# Mutating a nanobody against a Streptomyces DUF4440 protein

The target was a DUF4440 domain-containing protein from Streptomyces.

Target sequence: MCRPAPLEDAVTSDGESQVDTDREPDAVRAAVEGELRLMDPAVRSSRAEVVRLLDPEFTEVGASGRRHTYAEMIAELHDHPGSSVDGPVYEPSDITGVLLAPNLVHLTYETLFDGRRALRSSLWRKQDDHTGWRMYYHQGTPTS

Starting nanobody (numbered sequentially along the chain): EVQLVESGGGLVQAGGSLRLSCVASGITNLGGWMAWYRQPPGNERDWVATIYEGYITYADSVKGRFTVSRDNAKNTLYLQMNSLEPEDTATYYCWDQARKIWGQGTLVTVSS

Computed backbone of the complex, before any changes:
Amino acid sequence: MCRPAPLEDAVTSDGESQVDTDREPDAVRAAVEGELRLMDPAVRSSRAEVVRLLDPEFTEVGASGRRHTYAEMIAELHDHPGSSVDGPVYEPSDITGVLLAPNLVHLTYETLFDGRRALRSSLWRKQDDHTGWRMYYHQGTPTS
Amino acid sequence: EVQLVESGGGLVQAGGSLRLSCVASGITNLGGWMAWYRQPPGNERDWVATIYEGYITYADSVKGRFTVSRDNAKNTLYLQMNSLEPEDTATYYCWDQARKIWGQGTLVTVSS
């Protein structure tokens, strides 16, 4: 029988009000941080940021049922939903991550976007220690 | 009416530090997703940092120099800015993503 890894290494006793998640594996934290950046309008409209965060083999199925590839995401940056603070923006909740393998994290969460809710599933893959974590797959499912 | 009010801006010499505050009024708490943006004089608005719950991300240009924190009891978001450079000169805004509201801004001027 195996116990989950001990939580230790977390940021402790910093005396100041700072939001922290102190029991989360580093890999899962990195994937969640990347996911949140990809929902930020400024990042979603930045070629440099998107190239850093997407796996070259990236694919997705959006909540609308449409499929997108890495090349399509890069080519259409400014036309993507949520790429402007003046328009609708994603609001995530209930983000949960699981390290499925040393180089693979699975995230699940819910979003509210323009009055619509969707359940989200993403796979983040680490290609090597220098490249870091990149989104390999994303799928949105409307909730009704 | 809900407002976000930034403060703590001012004139500082390069290498110095400032701490900005963003206080919500008319509501009891900040949203779960908050961000700092800045607008240099005569330029477009740039993203600085985002905080969602316990997750914080930074623009490459400020990583290692700026730190975001929040105090839910005081309904306040902070931006600690260290090792300031002239290119950090801008009006700094906080943003509540869920409510889609901007603060009024606080001017930071970094002199060489």

All structures and binding effects here were predicted by computation, and none was measured in an experiment.

## 1. Tyr52 to Trp

Mutating the binder's Tyr52 to Trp, in CDR2, sharply decreased predicted affinity. The tyrosine had rested against target Leu36, Pro92 and Ile95 and hydrogen-bonded to the Pro92 backbone, whereas the mutant could not be placed reliably. Tryptophan is bulkier and lacks the hydroxyl, so it probably fitted this patch badly. The starting design remained the current lead.

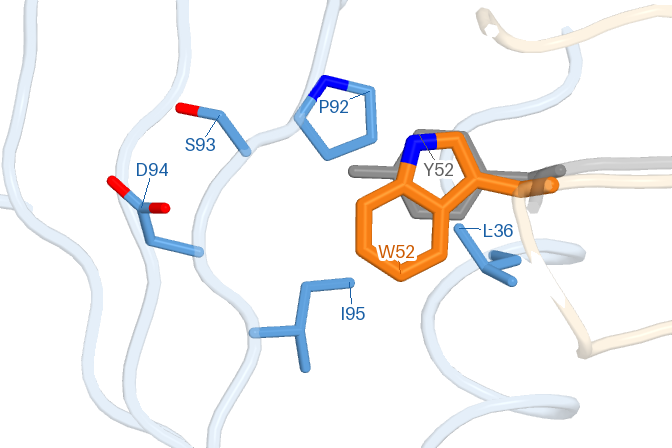
Tyr52 to Trp, with the old side chain gray, the new one orange, and target Leu36 and Pro92 through Ile95 blue. These views use one predicted model apiece and draw its polar contacts as dashes; the discussion ignores those that don't recur across predictions.

## 2. Gly54 to Glu, Ile56 to Leu, Tyr58 to Val

Combining Gly54 to Glu, Ile56 to Leu and Tyr58 to Val gave a much poorer predicted binder, which was dropped. The original CDR2 residues had only grazed target Arg29, Glu33 and Arg37, respectively, yet the mutant had no credible binding mode. Such light contacts did not explain the loss, though a change in loop shape might.

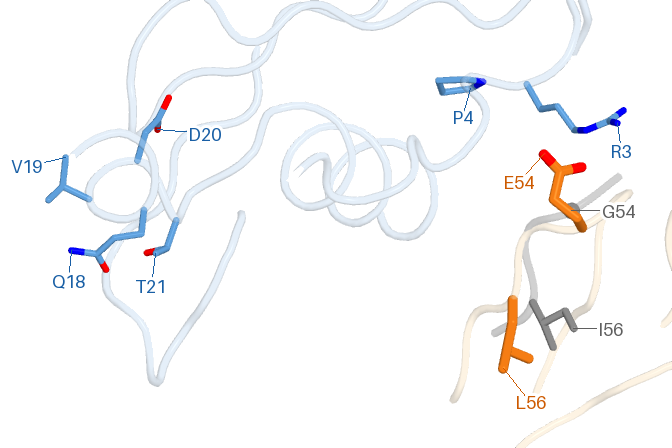
Gly54 to Glu and Ile56 to Leu, with target Arg3, Pro4 and Gln18 through Thr21.

## 3. Gly32 to Arg, Ile56 to Thr

Gly32 to Arg in CDR1, together with Ile56 to Thr in CDR2, was predicted to improve binding greatly. Glycine had made no lasting contact, while arginine hydrogen-bonded to the backbone of target Pro92. Position 56 stayed at the fringe, brushing target Glu33. In CDR3, Trp95 gained contact with target Val85, and Ala98 with target Glu91. Neither mutation was tested alone, and both were carried into the current lead.

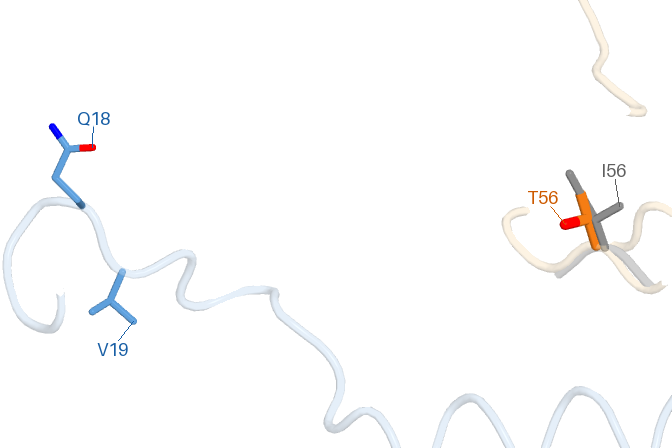
Ile56 to Thr, with target Gln18 and Val19.

## 4. Tyr55 to Trp, Trp95 to Leu

With Tyr55 to Trp in CDR2 and Trp95 to Leu in CDR3, predicted affinity decreased steeply, and neither was kept. Tyr55 had hydrogen-bonded to target Glu24 and lain against Arg29, Val32 and Leu36, while Trp95 had touched Val85. The mutant's placement was uncertain. Losing a hydroxyl suited to an acidic partner was one plausible cause, but the two mutations could not be separated.

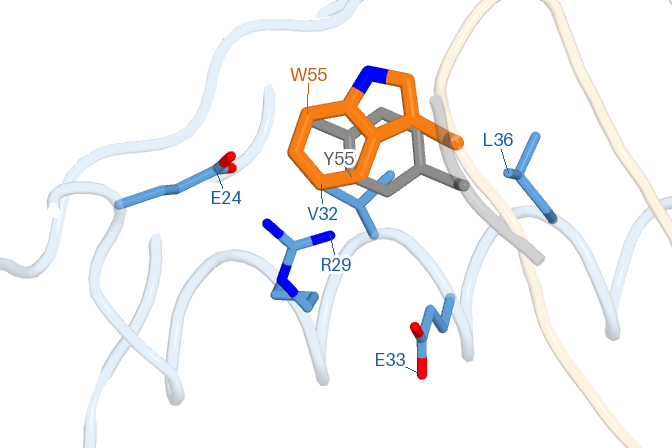
Tyr55 to Trp, with target Glu24, Arg29, Val32, Glu33 and Leu36.

## 5. Thr57 to Ile

Thr57 to Ile, in CDR2, made a better predicted binder and became part of the current lead. Threonine had leaned on Glu33 and Arg37 in a target helix, and isoleucine kept both while also reaching Leu36. The larger hydrophobic side chain probably covered the helix more fully, outweighing a lost hydrogen bond between binder Thr50 and target Asp40.

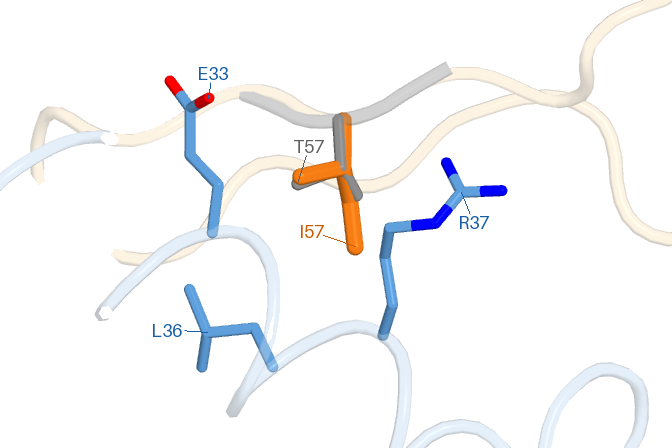
Thr57 to Ile, with target Glu33, Leu36 and Arg37.

## 6. Thr56 to Leu

Predicted affinity was essentially unchanged by Thr56 to Leu, so threonine stayed. Both residues only skimmed target Glu33, suggesting that this CDR2 position was too peripheral for polarity to matter much.

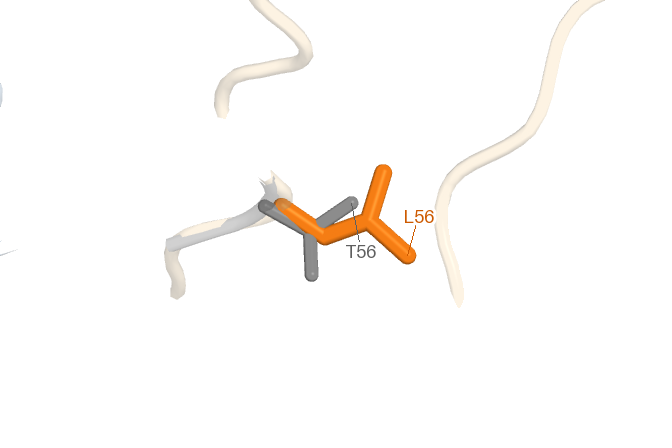
Thr56 to Leu, with no target residue near enough to draw.

## 7. Tyr52 to His

Tyr52 to His was expected to reduce affinity severely and was not retained. No dependable complex emerged to replace the tyrosine's contacts with target Leu36, Pro92 and Ile95. Histidine is shorter and more polar, and since tryptophan had also fared badly, the site seemed to need tyrosine's particular combination of ring size and hydrogen-bonding reach.

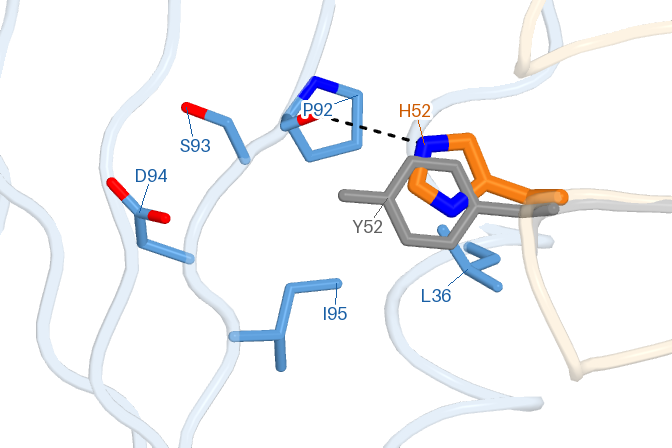
Tyr52 to His, with target Leu36 and Pro92 through Ile95.

## 8. Lys100 to Gly

The CDR3 mutation Lys100 to Gly was predicted to impair binding heavily, leaving the current lead in place. Lysine had hydrogen-bonded to the backbone of target Gly87 and lain along Val89, and without it the binder found no convincing position. Glycine has no side chain to hold that target loop and may also have loosened CDR3.

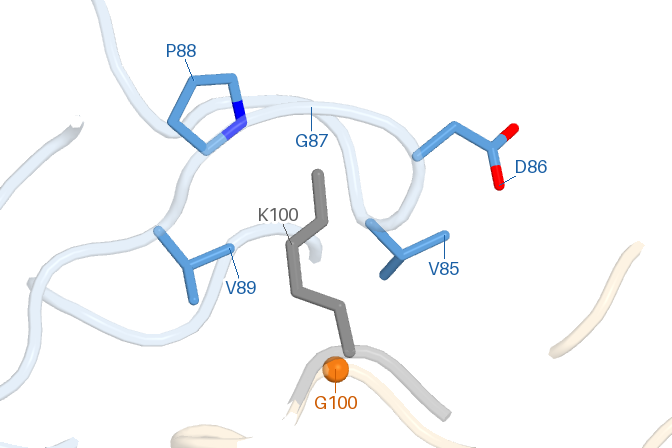
Lys100 to Gly, with target Val85 through Val89.

## 9. Arg32 to Tyr, Tyr58 to His

Pairing Arg32 to Tyr with Tyr58 to His produced a far poorer predicted binder, which was discarded. In the current lead, Arg32 only brushed target Pro92 and Ser93, and Tyr58 hydrogen-bonded through its backbone to target Arg37. Histidine could in principle keep that bond, and with no trustworthy structure for the mutant, the cause stayed unclear.

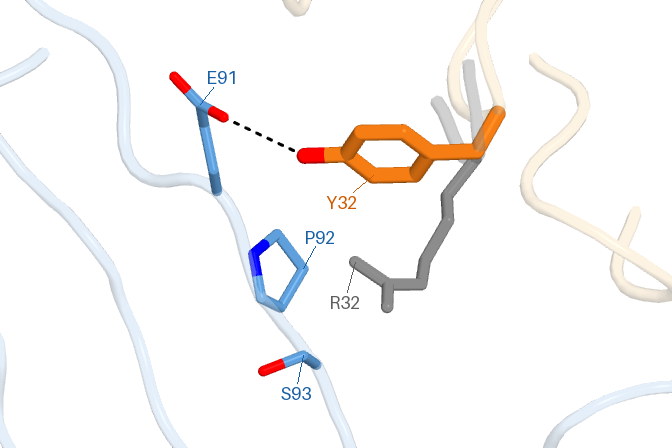
Arg32 to Tyr, with target Glu91, Pro92 and Ser93.

## 10. Trp95 to Leu, Gln97 to Tyr, Lys100 to Arg

Three CDR3 mutations, Trp95 to Leu, Gln97 to Tyr and Lys100 to Arg, together increased predicted affinity, and all entered the current lead.

Leu95 gave up the contact with target Val85. Gln97 had touched target Val89 and hydrogen-bonded to the Tyr90 backbone, whereas Tyr97 hydrogen-bonded to target Asp40 and sat against it and Pro41. Arg100 kept lysine's partners and added a bond to the backbone of target Asp86, as suits a guanidinium group with several donors. Binder Trp33 also shifted from target Leu36 and Asp40 toward Val89, Tyr90 and Glu91, while framework Trp47 lost contact with Asp40.

No single mutation could take the credit. Leu95 being tolerated here did hint that Tyr55 to Trp had been the problem in mutant 4.

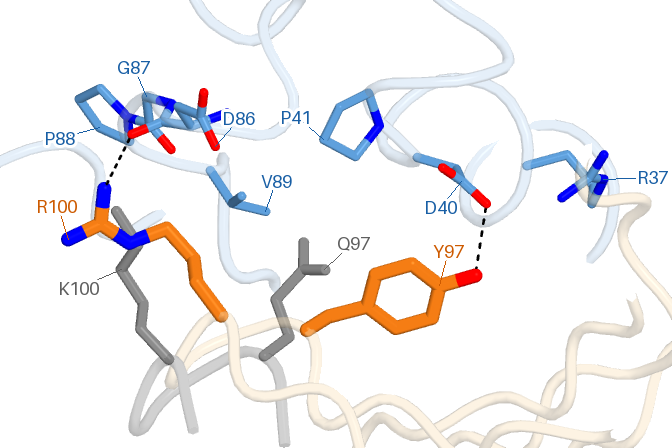
Lys100 to Arg and Gln97 to Tyr, with target Arg37, Asp40, Pro41 and Asp86 through Val89.

## 11. Arg32 to Thr

Arg32 to Thr left predicted binding about the same, and arginine was retained. By now Arg32 formed a salt bridge with target Glu91 and touched Ser93. Threonine made no persistent contact, and binder Tyr97 lost touch with target Pro41. The salt bridge apparently added little, as is common when charges must give up water to pair.

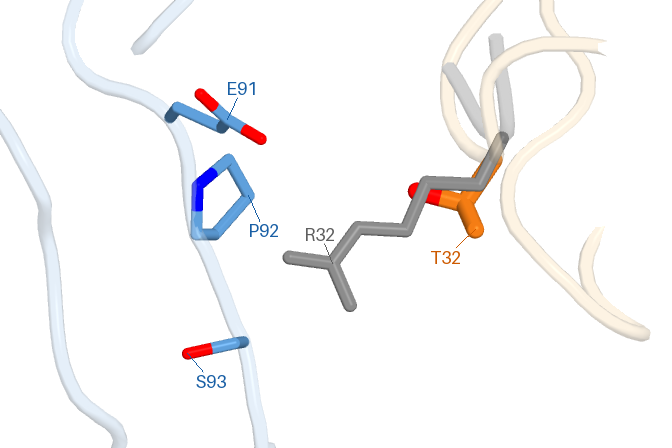
Arg32 to Thr, with target Glu91, Pro92 and Ser93.

## 12. Ala98 to Leu

Ala98 to Leu, in CDR3, caused a large decrease in predicted affinity and was rejected. Leucine still met target Glu91 as alanine had, but binder Trp33 lost target Tyr90 and Glu91, and binder Tyr97 lost Pro41. The extra bulk probably kept neighboring residues from settling against the target.

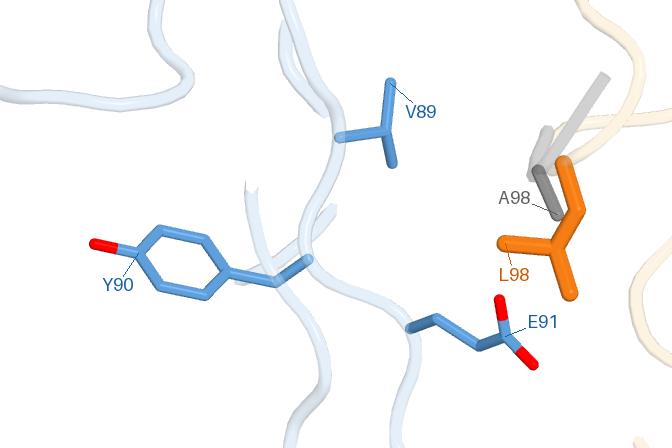
Ala98 to Leu, with target Val89, Tyr90 and Glu91.

## 13. Tyr52 to Ser, Gly54 to Tyr

The mutant carrying Tyr52 to Ser and Gly54 to Tyr was a much poorer predicted binder and went no further. Its binding geometry was unresolved. Serine was presumably too small to cover target Leu36, Pro92 and Ile95, although replacing Gly54, which had just reached target Arg29, could also have hurt.

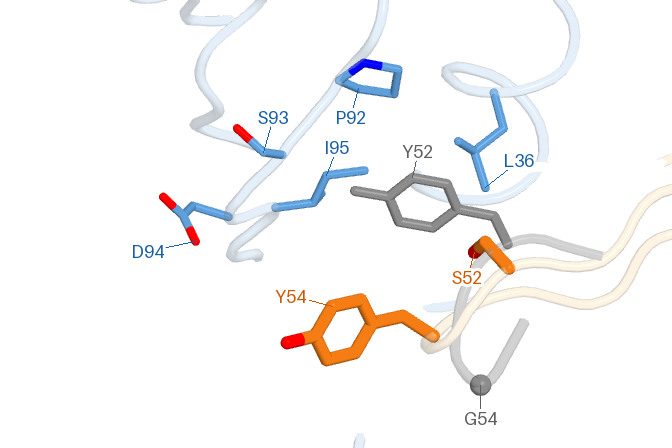
Tyr52 to Ser and Gly54 to Tyr, overlaid on the earlier design's pose, with target Leu36 and Pro92 through Ile95.

## 14. Arg32 to His, Tyr55 to Ser, Ala98 to Leu

Together, Arg32 to His, Tyr55 to Ser and Ala98 to Leu were expected to reduce affinity greatly, so the current lead stood. The complex could not be modelled with confidence. Leu98 had already been costly alone, and serine was unlikely to span target Glu24, Arg29, Val32 and Leu36 as Tyr55 had. Arg32's salt bridge to target Glu91 had seemed dispensable, but each mutation's share was unknown.

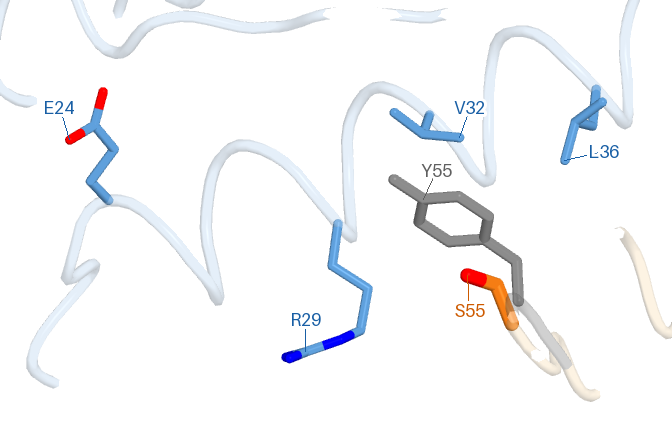
Tyr55 to Ser, with target Glu24, Arg29, Val32 and Leu36.

## 15. Ile57 to Gly

Ile57 to Gly was predicted to impair binding, and isoleucine stayed. Where isoleucine had covered target Glu33, Leu36 and Arg37, glycine scarcely reached Glu33. Binder Tyr55 also lost Leu36, and binder Trp33 traded target Tyr90 and Glu91 for Leu36. Along with mutant 5, this suggested that hydrophobic bulk at position 57 helped seat CDR2 on the helix.

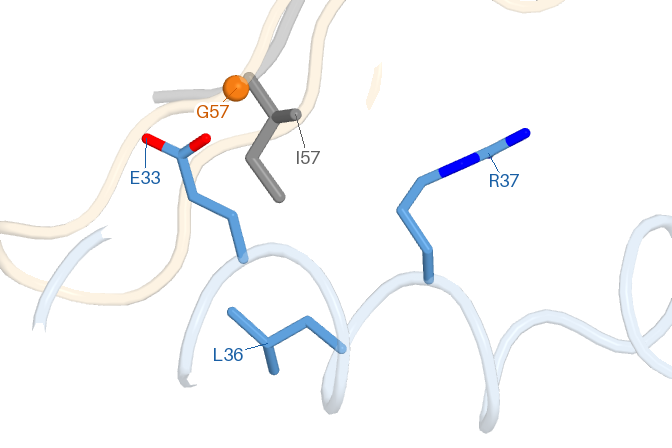
Ile57 to Gly, with target Glu33, Leu36 and Arg37.

## The final design and what the predictions favored

Mutant 10 was the best design overall and a far better predicted binder than the start. It carried Gly32 to Arg, Ile56 to Thr, Thr57 to Ile, Trp95 to Leu, Gln97 to Tyr and Lys100 to Arg.

Final sequence: EVQLVESGGGLVQAGGSLRLSCVASGITNLGRWMAWYRQPPGNERDWVATIYEGYTIYADSVKGRFTVSRDNAKNTLYLQMNSLEPEDTATYYCLDYARRIWGQGTLVTVSS

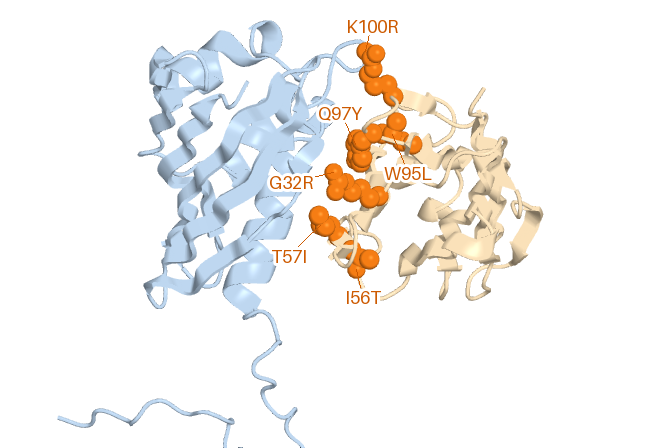
The final complex, with the target pale blue, the binder pale orange and side chains that differ from the start as orange spheres.

In CDR2, the predictions favored tyrosines combining nonpolar contact with a hydrogen bond: Tyr52 at target Leu36, Pro92 and Ile95, and Tyr55 along the helix and bonded to target Glu24. Position 57 did best with hydrophobic isoleucine.

In CDR3, they favored a small residue at 98 and a long hydrogen-bond donor at 100 for the target backbone around Gly87, with Arg100, Tyr97 and Leu95 supported only as a set. Binder Trp33, against target Met39 and Val89 through Pro92, and framework Tyr37, bonded to target Asp40, also carried the interface but were never mutated.

Position 32 accepted arginine or threonine, and 56 threonine or leucine. The predictions argued against replacing Tyr52, putting leucine's bulk at 98, or reducing 57 or 100 to glycine. They also disfavored changes at Gly54, Tyr55 and Tyr58, though those were tested only alongside other mutations.